# Replacing residues in an antibody Fv modelled against methyl-coenzyme M reductase I operon protein D

The starting design was an antibody Fv modelled on the strands and adjoining loops of methyl-coenzyme M reductase I operon protein D from Methanothermobacter thermautotrophicus. All structures and binding changes described here were predicted by computation, not seen in an experiment.

Target sequence: MDVQIFPHRLLGADTTEKLLNRLEDISGVKRMVIHGQRLPPEDHPDRRIISVKGHEFELQVKTGRVLLEIEDEDTIADIKRVCEDLLPFGYDVTPGKYIRTQKTVTDEIKYGEDLDKVPEELIGLTDQNARLSERATIIKRKKEH

Starting design: VH: QVQLQESGPGLVKPSETLSLTCTVSGFSISGNELHWVRQAPGKGLEWLGVIDDDAYTEYNTPFTSRLTISVDTSKNQFSLKLSSVTAADTAVYYCARFYMMDFDHWGQGTLVTVSS VL: EIVLTQSPDFQSVTPKEKVTITCRASQSVFMFLHWYQQKPDQSPKLLIKHDFIQHSGIPSRFSGSGSGTDFTLTINSLEAEDAATYYCQQSDDWLPTFGQGTKLEIK

The two are predicted to dock like this:
């Protein structure tokens, strides 16, 4: 099942980094997607590389939503606890279907014969034209032995 | 209650500087953005720029050389200055709060006419 | 810059009819498209936020739909007080932009 975290304000790089690291520590969180407002092309203090559990990526947005694939409803309490610590200006945590794991008719229309070659990260997103490098970053949880 | 109120001269001469103030109440400036938007008579909405509580600004490209937005947190006031005005700058000027990714509260607007 | 193009520019409508206004974005807008109502001599008023969510206090006859580049504002049973200009607006980019507006008048 999926959950959306909607902070009541856009998140800068520091808060985004802290939030994602705390969410990755939650065993019930399987996949994380960041979506937000695209930053200006140059010289913004939030355009920087962040580290989540040793993995680096360049932020290209101020975080406006975090979409989570979770194991079950029991994970929601852990997510809310993290948000309560890090998002004092308010947030909403809403269950729903935000990250699709199966190919859809829309995906077949969009990609046609190339559907089998499309990275899993692009399948099932609600934004038919989004590129992950511009608007959303999918962070997969590492499997443990 | 969240309130925003624009104030300033209604008439400005060509080539002079348009200067407006937005006074806010009912919310903390801390953690909020304030945007300026204008609307020429009979026309649509045009975004001018933004300022946050750390005085970080971004301006719409056509205005980068003429526009200055500032904040005085002790007075709960934001200011807009637009230099070298022409008749094309005649518009209703709005300040608006950006909250939860949308403009949820707007001032009443103030008409500024650029005329000799 | 993300250009928002509304259709129609103007529509004369009869009370109780269903009215549909469209907004097309030049690039995909993910969950950050909003609709505003502006009555004559008034400031804009937020109606629909985040593609389809009604803002607090907005009548249920107003609804939003669509995704990506194609969005629709629907008024299911028009009332006389709904005569206004309607704007779509995107917050997907640091540079917010507005549609050109759609003016609704009562016949």
């Amino acid at each position: 099942m999926d959950v959306q975290i909607f902070p009541h304000r856009l998140l800068g790089a520091d808060t985004t980094e802290k939030l994602l690291n705390r969410l990755e520590d939650i065993s019930g969180v399987k996949r994380m997607v960041i979506h937000g407002q695209r930053l200006p092309p140059e010289d913004h203090p939030d355009r920087r590389i962040i580290s989540v559990k040793g993995h680096e990526f360049e932020l290209q947005v101020k975080t406006g939503r975090v979409l989570l694939e979770i194991e079950d409803e029991d994970t929601i309490a852990d997510i809310k606890r993290v948000c309560e610590d890090l998002l004092p200006f308010g947030y909403d945590v809403t269950p729903g279907k935000y990250i699709r794991t199966q190919k859809t008719v829309t995906d077949e229309i969009k990609y046609g014969e190339d559907l089998d070659k499309v990275p899993e990260e692009l399948i099932g997103l609600t934004d038919q034209n989004a590129r992950l490098s511009e608007r959303a970053t999918i962070i997969k949880r590492k499997k443990e032995h | 209650q969240v309130q925003l109120q624009e104030s300033g001269p209604g008439l400005v001469k060509p080539s002079e500087t348009l200067s407006l103030t937005c006074t806010v109440s009912g919310f903390s400036i801390s953690g909020n953005e304030l945007h300026w938007v204008r609307q020429a008579p009979g026309k649509g909405l045009e975004w001018l720029g933004v300022i946050d509580d750390d005085a970080y600004t971004e301006y719409n490209t056509p205005f980068t050389s003429r526009l200055t937005i500032s904040v005085d947190t002790s007075k709960n006031q934001f200011s807009l200055k637009l230099s070298s005005v022409t008749a094309a700058d005649t518009a209703v000027y709005y300040c608006a709060r950006f909250y939860m990714m949308d403009f949820d509260h707007w001032g009443q607007g103030t008409l500024v006419t650029v005329s000799s | 810059e993300i250009v928002l193009t509304q259709s129609p520019d103007f529509q004369s409508v009869t009370p109780k009819e269903k009215v549909t206004i469209t907004c097309r974005a030049s690039q995909s807008v993910f969950m950050f498209l909003h609709w505003y109502q502006q009555k004559p001599d008034q400031s804009p008023k937020l109606l629909i936020k985040h593609d389809f969510i009604q803002h607090s206090g907005i009548p249920s006859r107003f609804s939003g739909s669509g995704s990506g580049t194609d969005f629709t504002l629907t008024i299911n049973s028009l009332e006389a007080e709904d005569a206004a200009t309607y704007y779509c607006q995107q917050s997907d980019d640091w540079l917010p932009t507005f549609g050109q507006g759609t003016k609704l008048e009562i016949k």

Numbering runs sequentially along each chain. Binder residues are marked VH or VL, and unmarked residues belong to the target.

VH Y99, VH M100 and VH M101, in CDR-H3, covered F6, H8 and L10, while the CDR-H1 backbone hydrogen-bonded to R9. CDR-L1 lay against H35 and R65. CDR-L3 made backbone hydrogen bonds to Q37 and R38, with VL W94 resting on L39 and P40. Each trial modified the template, meaning the best design so far.

## Trial 1: N to Y at VH position 32

Replacing N with Y was disfavored by the calculation. The asparagine had only grazed R9, whereas the tyrosine packed against it. However, VH E33 lost its salt bridge with K62 and VH Y99 its packing on H8, suggesting that the ring unsettled its neighbors.

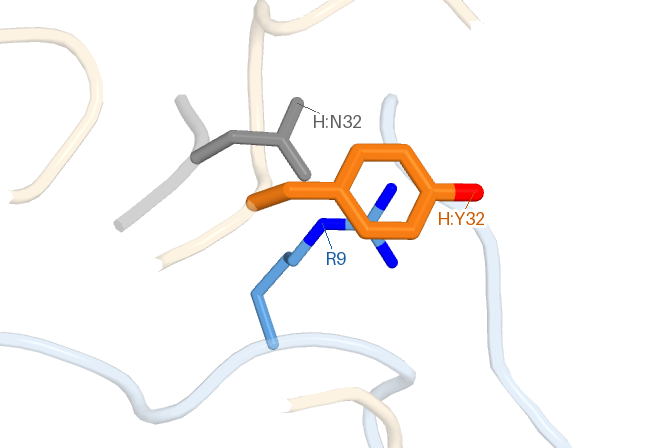
N to Y at VH position 32 beside R9, with the old side chain gray, the new one orange and target residues blue. Only one of the repeated predictions is pictured each time, with dashes for its possible hydrogen bonds; the description keeps to bonds found in a majority of the models.

## Trial 2: F to Y at VL position 30

The tyrosine variant was predicted to bind more weakly. Phenylalanine had touched H35, L67, T126 and D127. Tyrosine kept only H35 of these, reached L132 and hydrogen-bonded to the Y98 backbone. Accommodating the hydroxyl may have cost more packing than the new bonds repaid.

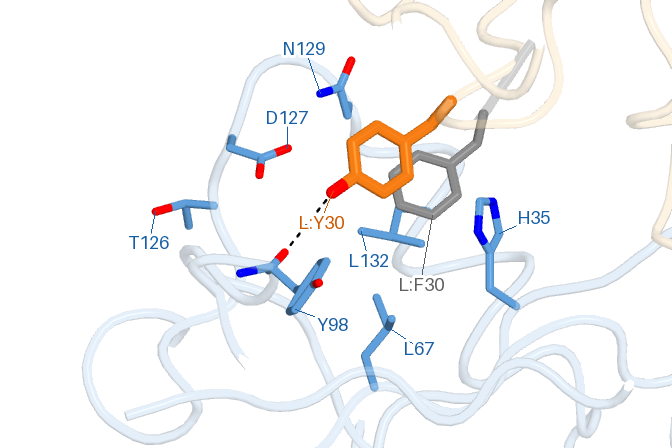
F to Y at VL position 30, with H35, L67, Y98, T126, D127 and L132.

## Trial 3: V to W at VL position 29

Tryptophan here was predicted to be strongly deleterious. Valine had made only marginal contact with D127, and the variant could not be placed reliably on the target. This position often points inward to support CDR-L1, so the bulky ring may have distorted the loop.

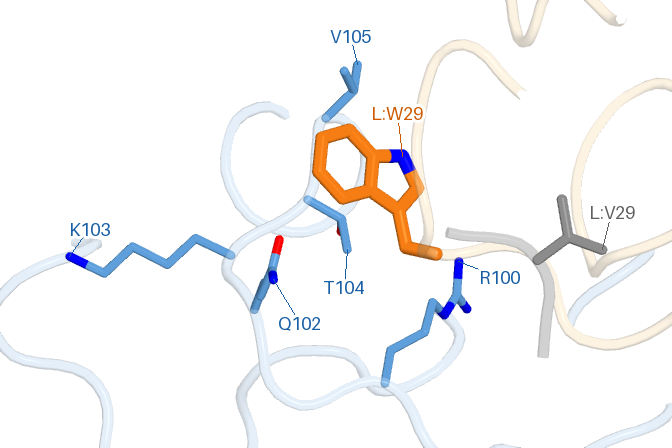
V to W at VL position 29, with the old binder laid onto the new pose and R100, Q102, K103, T104 and V105 drawn.

## Trial 4: G to D at VH position 31

The calculation favored G to D, and this variant became the template. The backbone hydrogen bond to R9 persisted, and VH D52 gained a salt bridge with K62. The new carboxylate made no bridge itself, but its charge plausibly suited this basic patch.

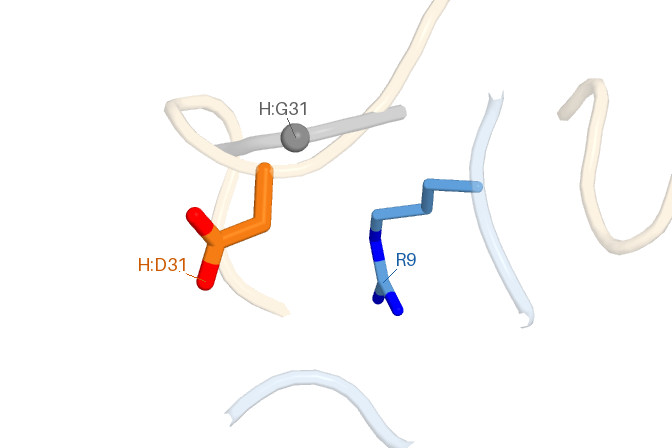
G to D at VH position 31, beside R9.

## Trial 5: F to D at VL position 30

Aspartate was predicted to be neutral and was not retained. In the new template, phenylalanine lay against H35 and R65. Aspartate instead contacted R135 and hydrogen-bonded to it through its backbone, apparently an even trade.

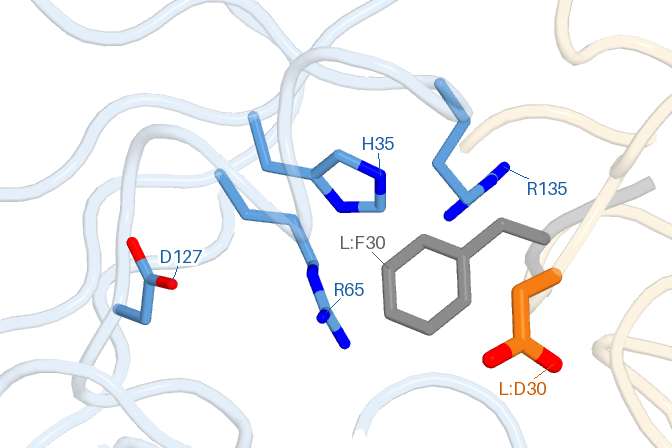
F to D at VL position 30, with H35, R65, D127 and R135.

## Trial 6: M to N at VH position 100

With asparagine, the Fv was predicted to bind more weakly. Methionine had packed against F6 and H8 and paired its backbone with that of H8. Asparagine kept F6 and bonded to the backbones of P7 and G64, but the pose shifted and its H8 contacts disappeared. The shorter side chain may have pulled the loop out of register.

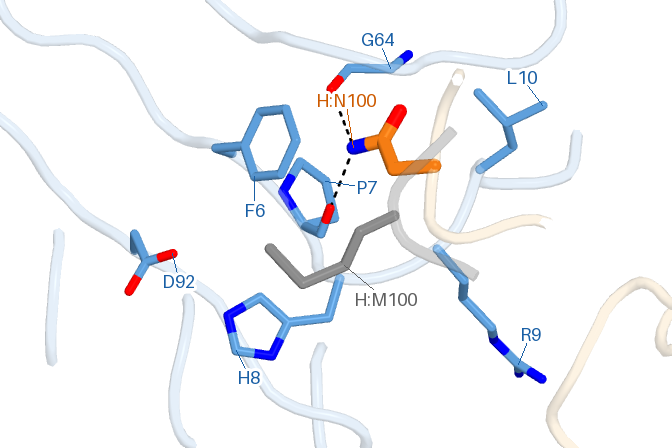
M to N at VH position 100, with F6, P7, H8, R9 and G64.

## Trial 7: F to Q at VL position 30

The calculation disfavored glutamine. It kept the H35 contact and added hydrogen bonds to S133 and R135, but both it and VL M31 lost R65. Elsewhere, VH D52 and VH D54 approached the like-charged D46. These changes may have outweighed the new bonds.

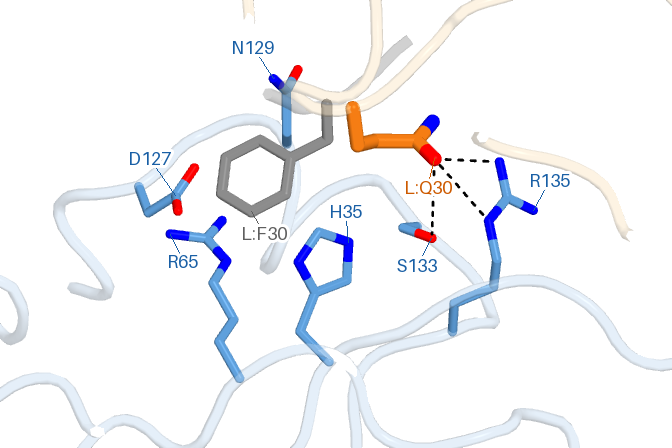
F to Q at VL position 30, with H35, R65, N129, S133 and R135.

## Trial 8: D to A at VL position 92

D to A was predicted to be deleterious in this template. Alanine preserved the backbone hydrogen bond with R38 but gave up the contacts with R135, including a salt bridge. The bridge from VH D52 to K62 and the packing of VH F98 on L10 also vanished, so the cost may have been spread across the interface.

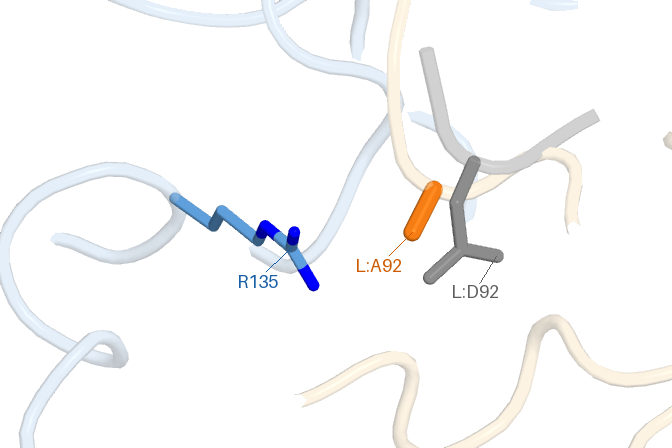
D to A at VL position 92, beside R135.

## Trial 9: S to Y at VL position 28

Tyrosine left predicted binding essentially unchanged, and the template stood. Serine had rested against R131. Tyrosine hydrogen-bonded to it and touched L132, while VH contacts with P40 and L10 were lost. The gains and losses seemed to cancel.

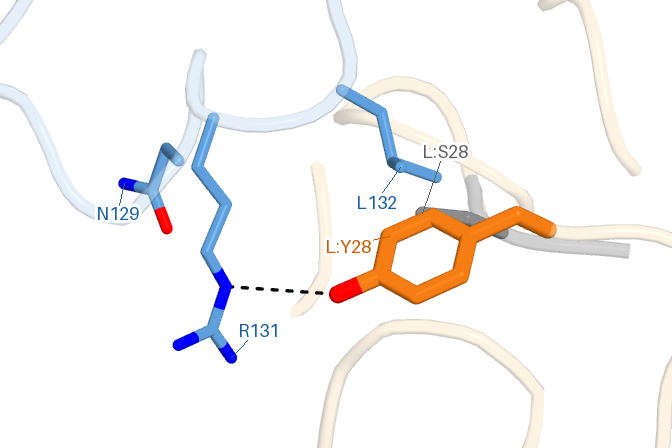
S to Y at VL position 28, with N129, R131 and L132.

## Trial 10: M to E at VH position 101

Weaker binding was predicted for M to E. Methionine had covered F6 and L10. Glutamate kept L10 and formed a salt bridge with R65, but lost F6, while VH Y99 let go of H8. Burying a charge in this nonpolar patch probably cost more than the bridge returned.

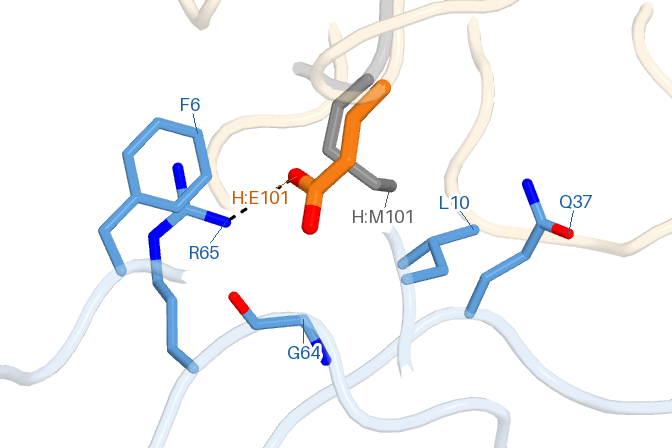
M to E at VH position 101, with F6, L10 and R65.

## Trial 11: W to H at VL position 94

Histidine was disfavored by the calculation. Tryptophan had spanned L39, P40 and P41. Histidine retained the backbone bond with R38 but no longer reached P41, suggesting that a small, polar ring covered this proline-rich surface less well.

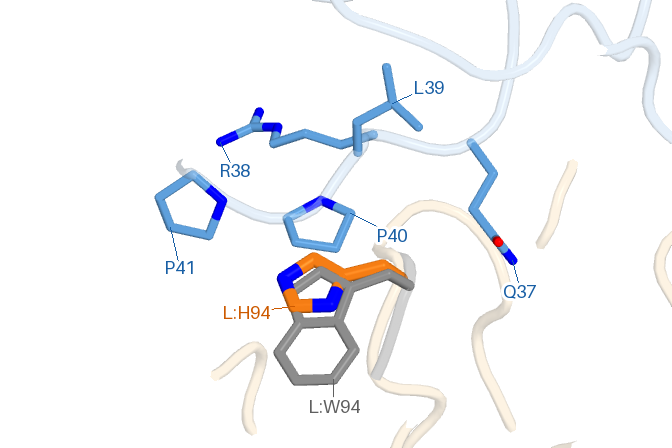
W to H at VL position 94, with R38, L39, P40 and P41.

## Trial 12: W to Y at VL position 94

Tyrosine was predicted to be deleterious, though with some doubt. It preserved the R38 backbone bond and touched the same three residues as tryptophan, so its own contacts did not explain the result. Elsewhere, VH E58 lost P40 and VH F98 lost L10.

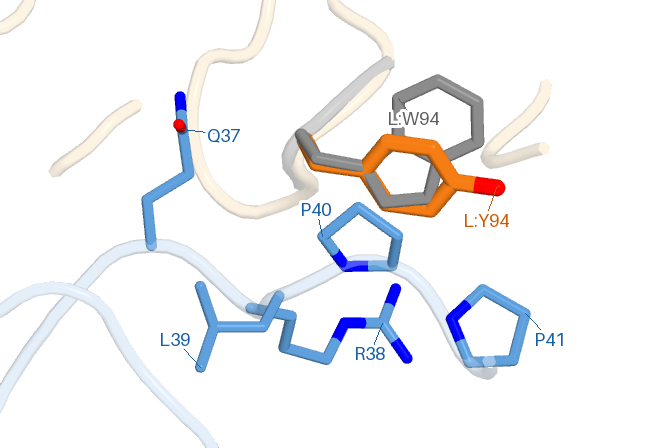
W to Y at VL position 94, with R38, L39, P40 and P41.

## Trial 13: E to D at VH position 33, D to R at VH position 54, and M to Q at VH position 100

With all three replacements, the Fv was predicted to bind more tightly and became the template. VH E33 had paired with K62, whereas VH D33 paired with R9. VH D54 had lacked a steady partner, but VH R54 formed a salt bridge with D46, despite lying near the positive K62.

VH Q100 kept methionine's contacts with F6 and H8 and added hydrogen bonds to the F6 backbone and the target's D92. Being longer than asparagine, glutamine may have supplied an amide without displacing the loop. No replacement was tested alone, so none could be given the credit.

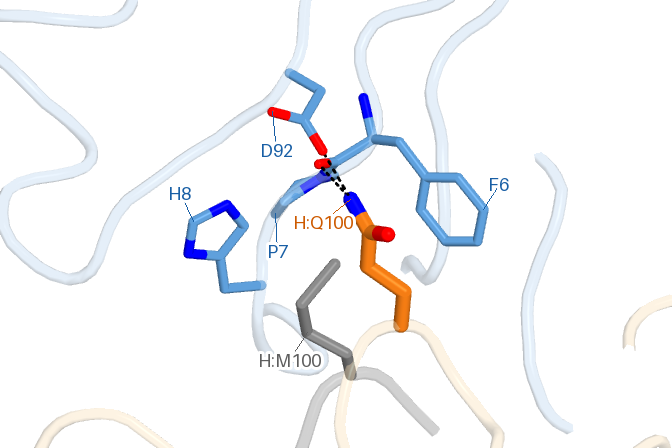
M to Q at VH position 100, with the target's F6, P7, H8 and D92.

## Trial 14: D to A at VL position 92

On the updated template, D to A was predicted to be beneficial and was kept. Alanine gave up salt bridges with R38 and R135 but held the backbone bond to R38. Meanwhile, VL Q27 gained a hydrogen bond to R38 and VL F32 packed against G36. The contacts did not fully explain the reversal from trial 8, but the three VH replacements had apparently changed what suited this position.

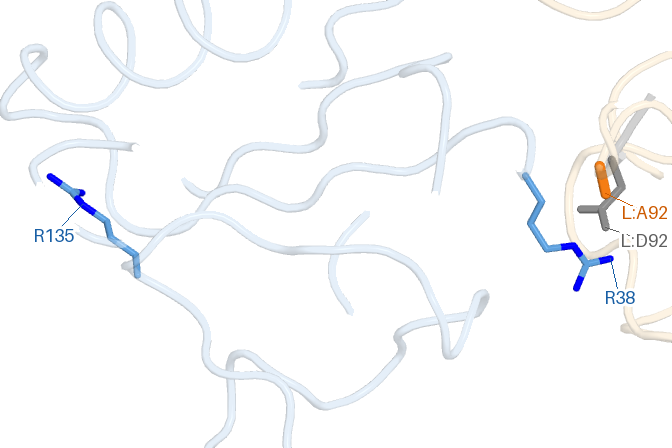
D to A at VL position 92, with R38 and R135.

## The resulting design

The best design came from trial 14 and was predicted to bind far more tightly than the start. In VH it carried G to D at position 31, E to D at position 33, D to R at position 54 and M to Q at position 100. In VL it carried D to A at position 92. Its interface was modelled with confidence.

Final design: VH: QVQLQESGPGLVKPSETLSLTCTVSGFSISDNDLHWVRQAPGKGLEWLGVIDDRAYTEYNTPFTSRLTISVDTSKNQFSLKLSSVTAADTAVYYCARFYQMDFDHWGQGTLVTVSS VL: EIVLTQSPDFQSVTPKEKVTITCRASQSVFMFLHWYQQKPDQSPKLLIKHDFIQHSGIPSRFSGSGSGTDFTLTINSLEAEDAATYYCQQSADWLPTFGQGTKLEIK

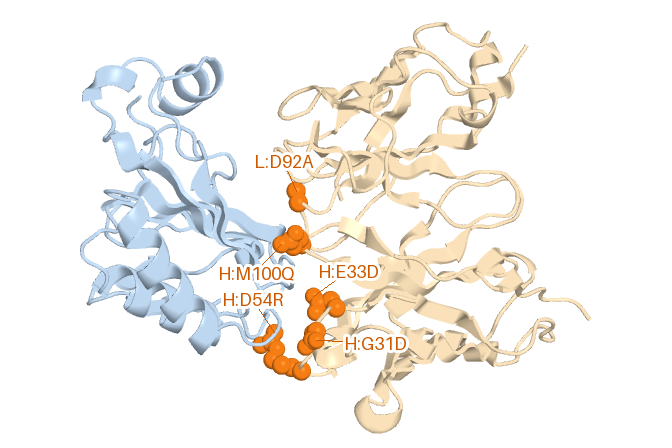
The whole final complex, with the target pale blue, the binder pale orange and side chains that differ from the start as orange spheres.

## What this target wants from a binder

The predictions favored backbone pairing with H8 through VH position 100, and with R38 through VL positions 92 and 94. Around these anchors, they preferred nonpolar methionine at VH position 101 and a broad tryptophan at VL position 94. They also favored aspartate at VH position 31 and, as a set, a short acid at VH position 33 facing R9, arginine at VH position 54 facing D46, and glutamine at VH position 100. Alanine at VL position 92 was favored only with that set present.

The predictions argued against bulky rings at VH position 32 and VL position 29, asparagine at VH position 100, glutamate at VH position 101, and probably smaller rings at VL position 94. VL position 30 tolerated aspartate but not tyrosine or glutamine. A new hydrogen bond or salt bridge often brought no predicted gain when existing packing was lost.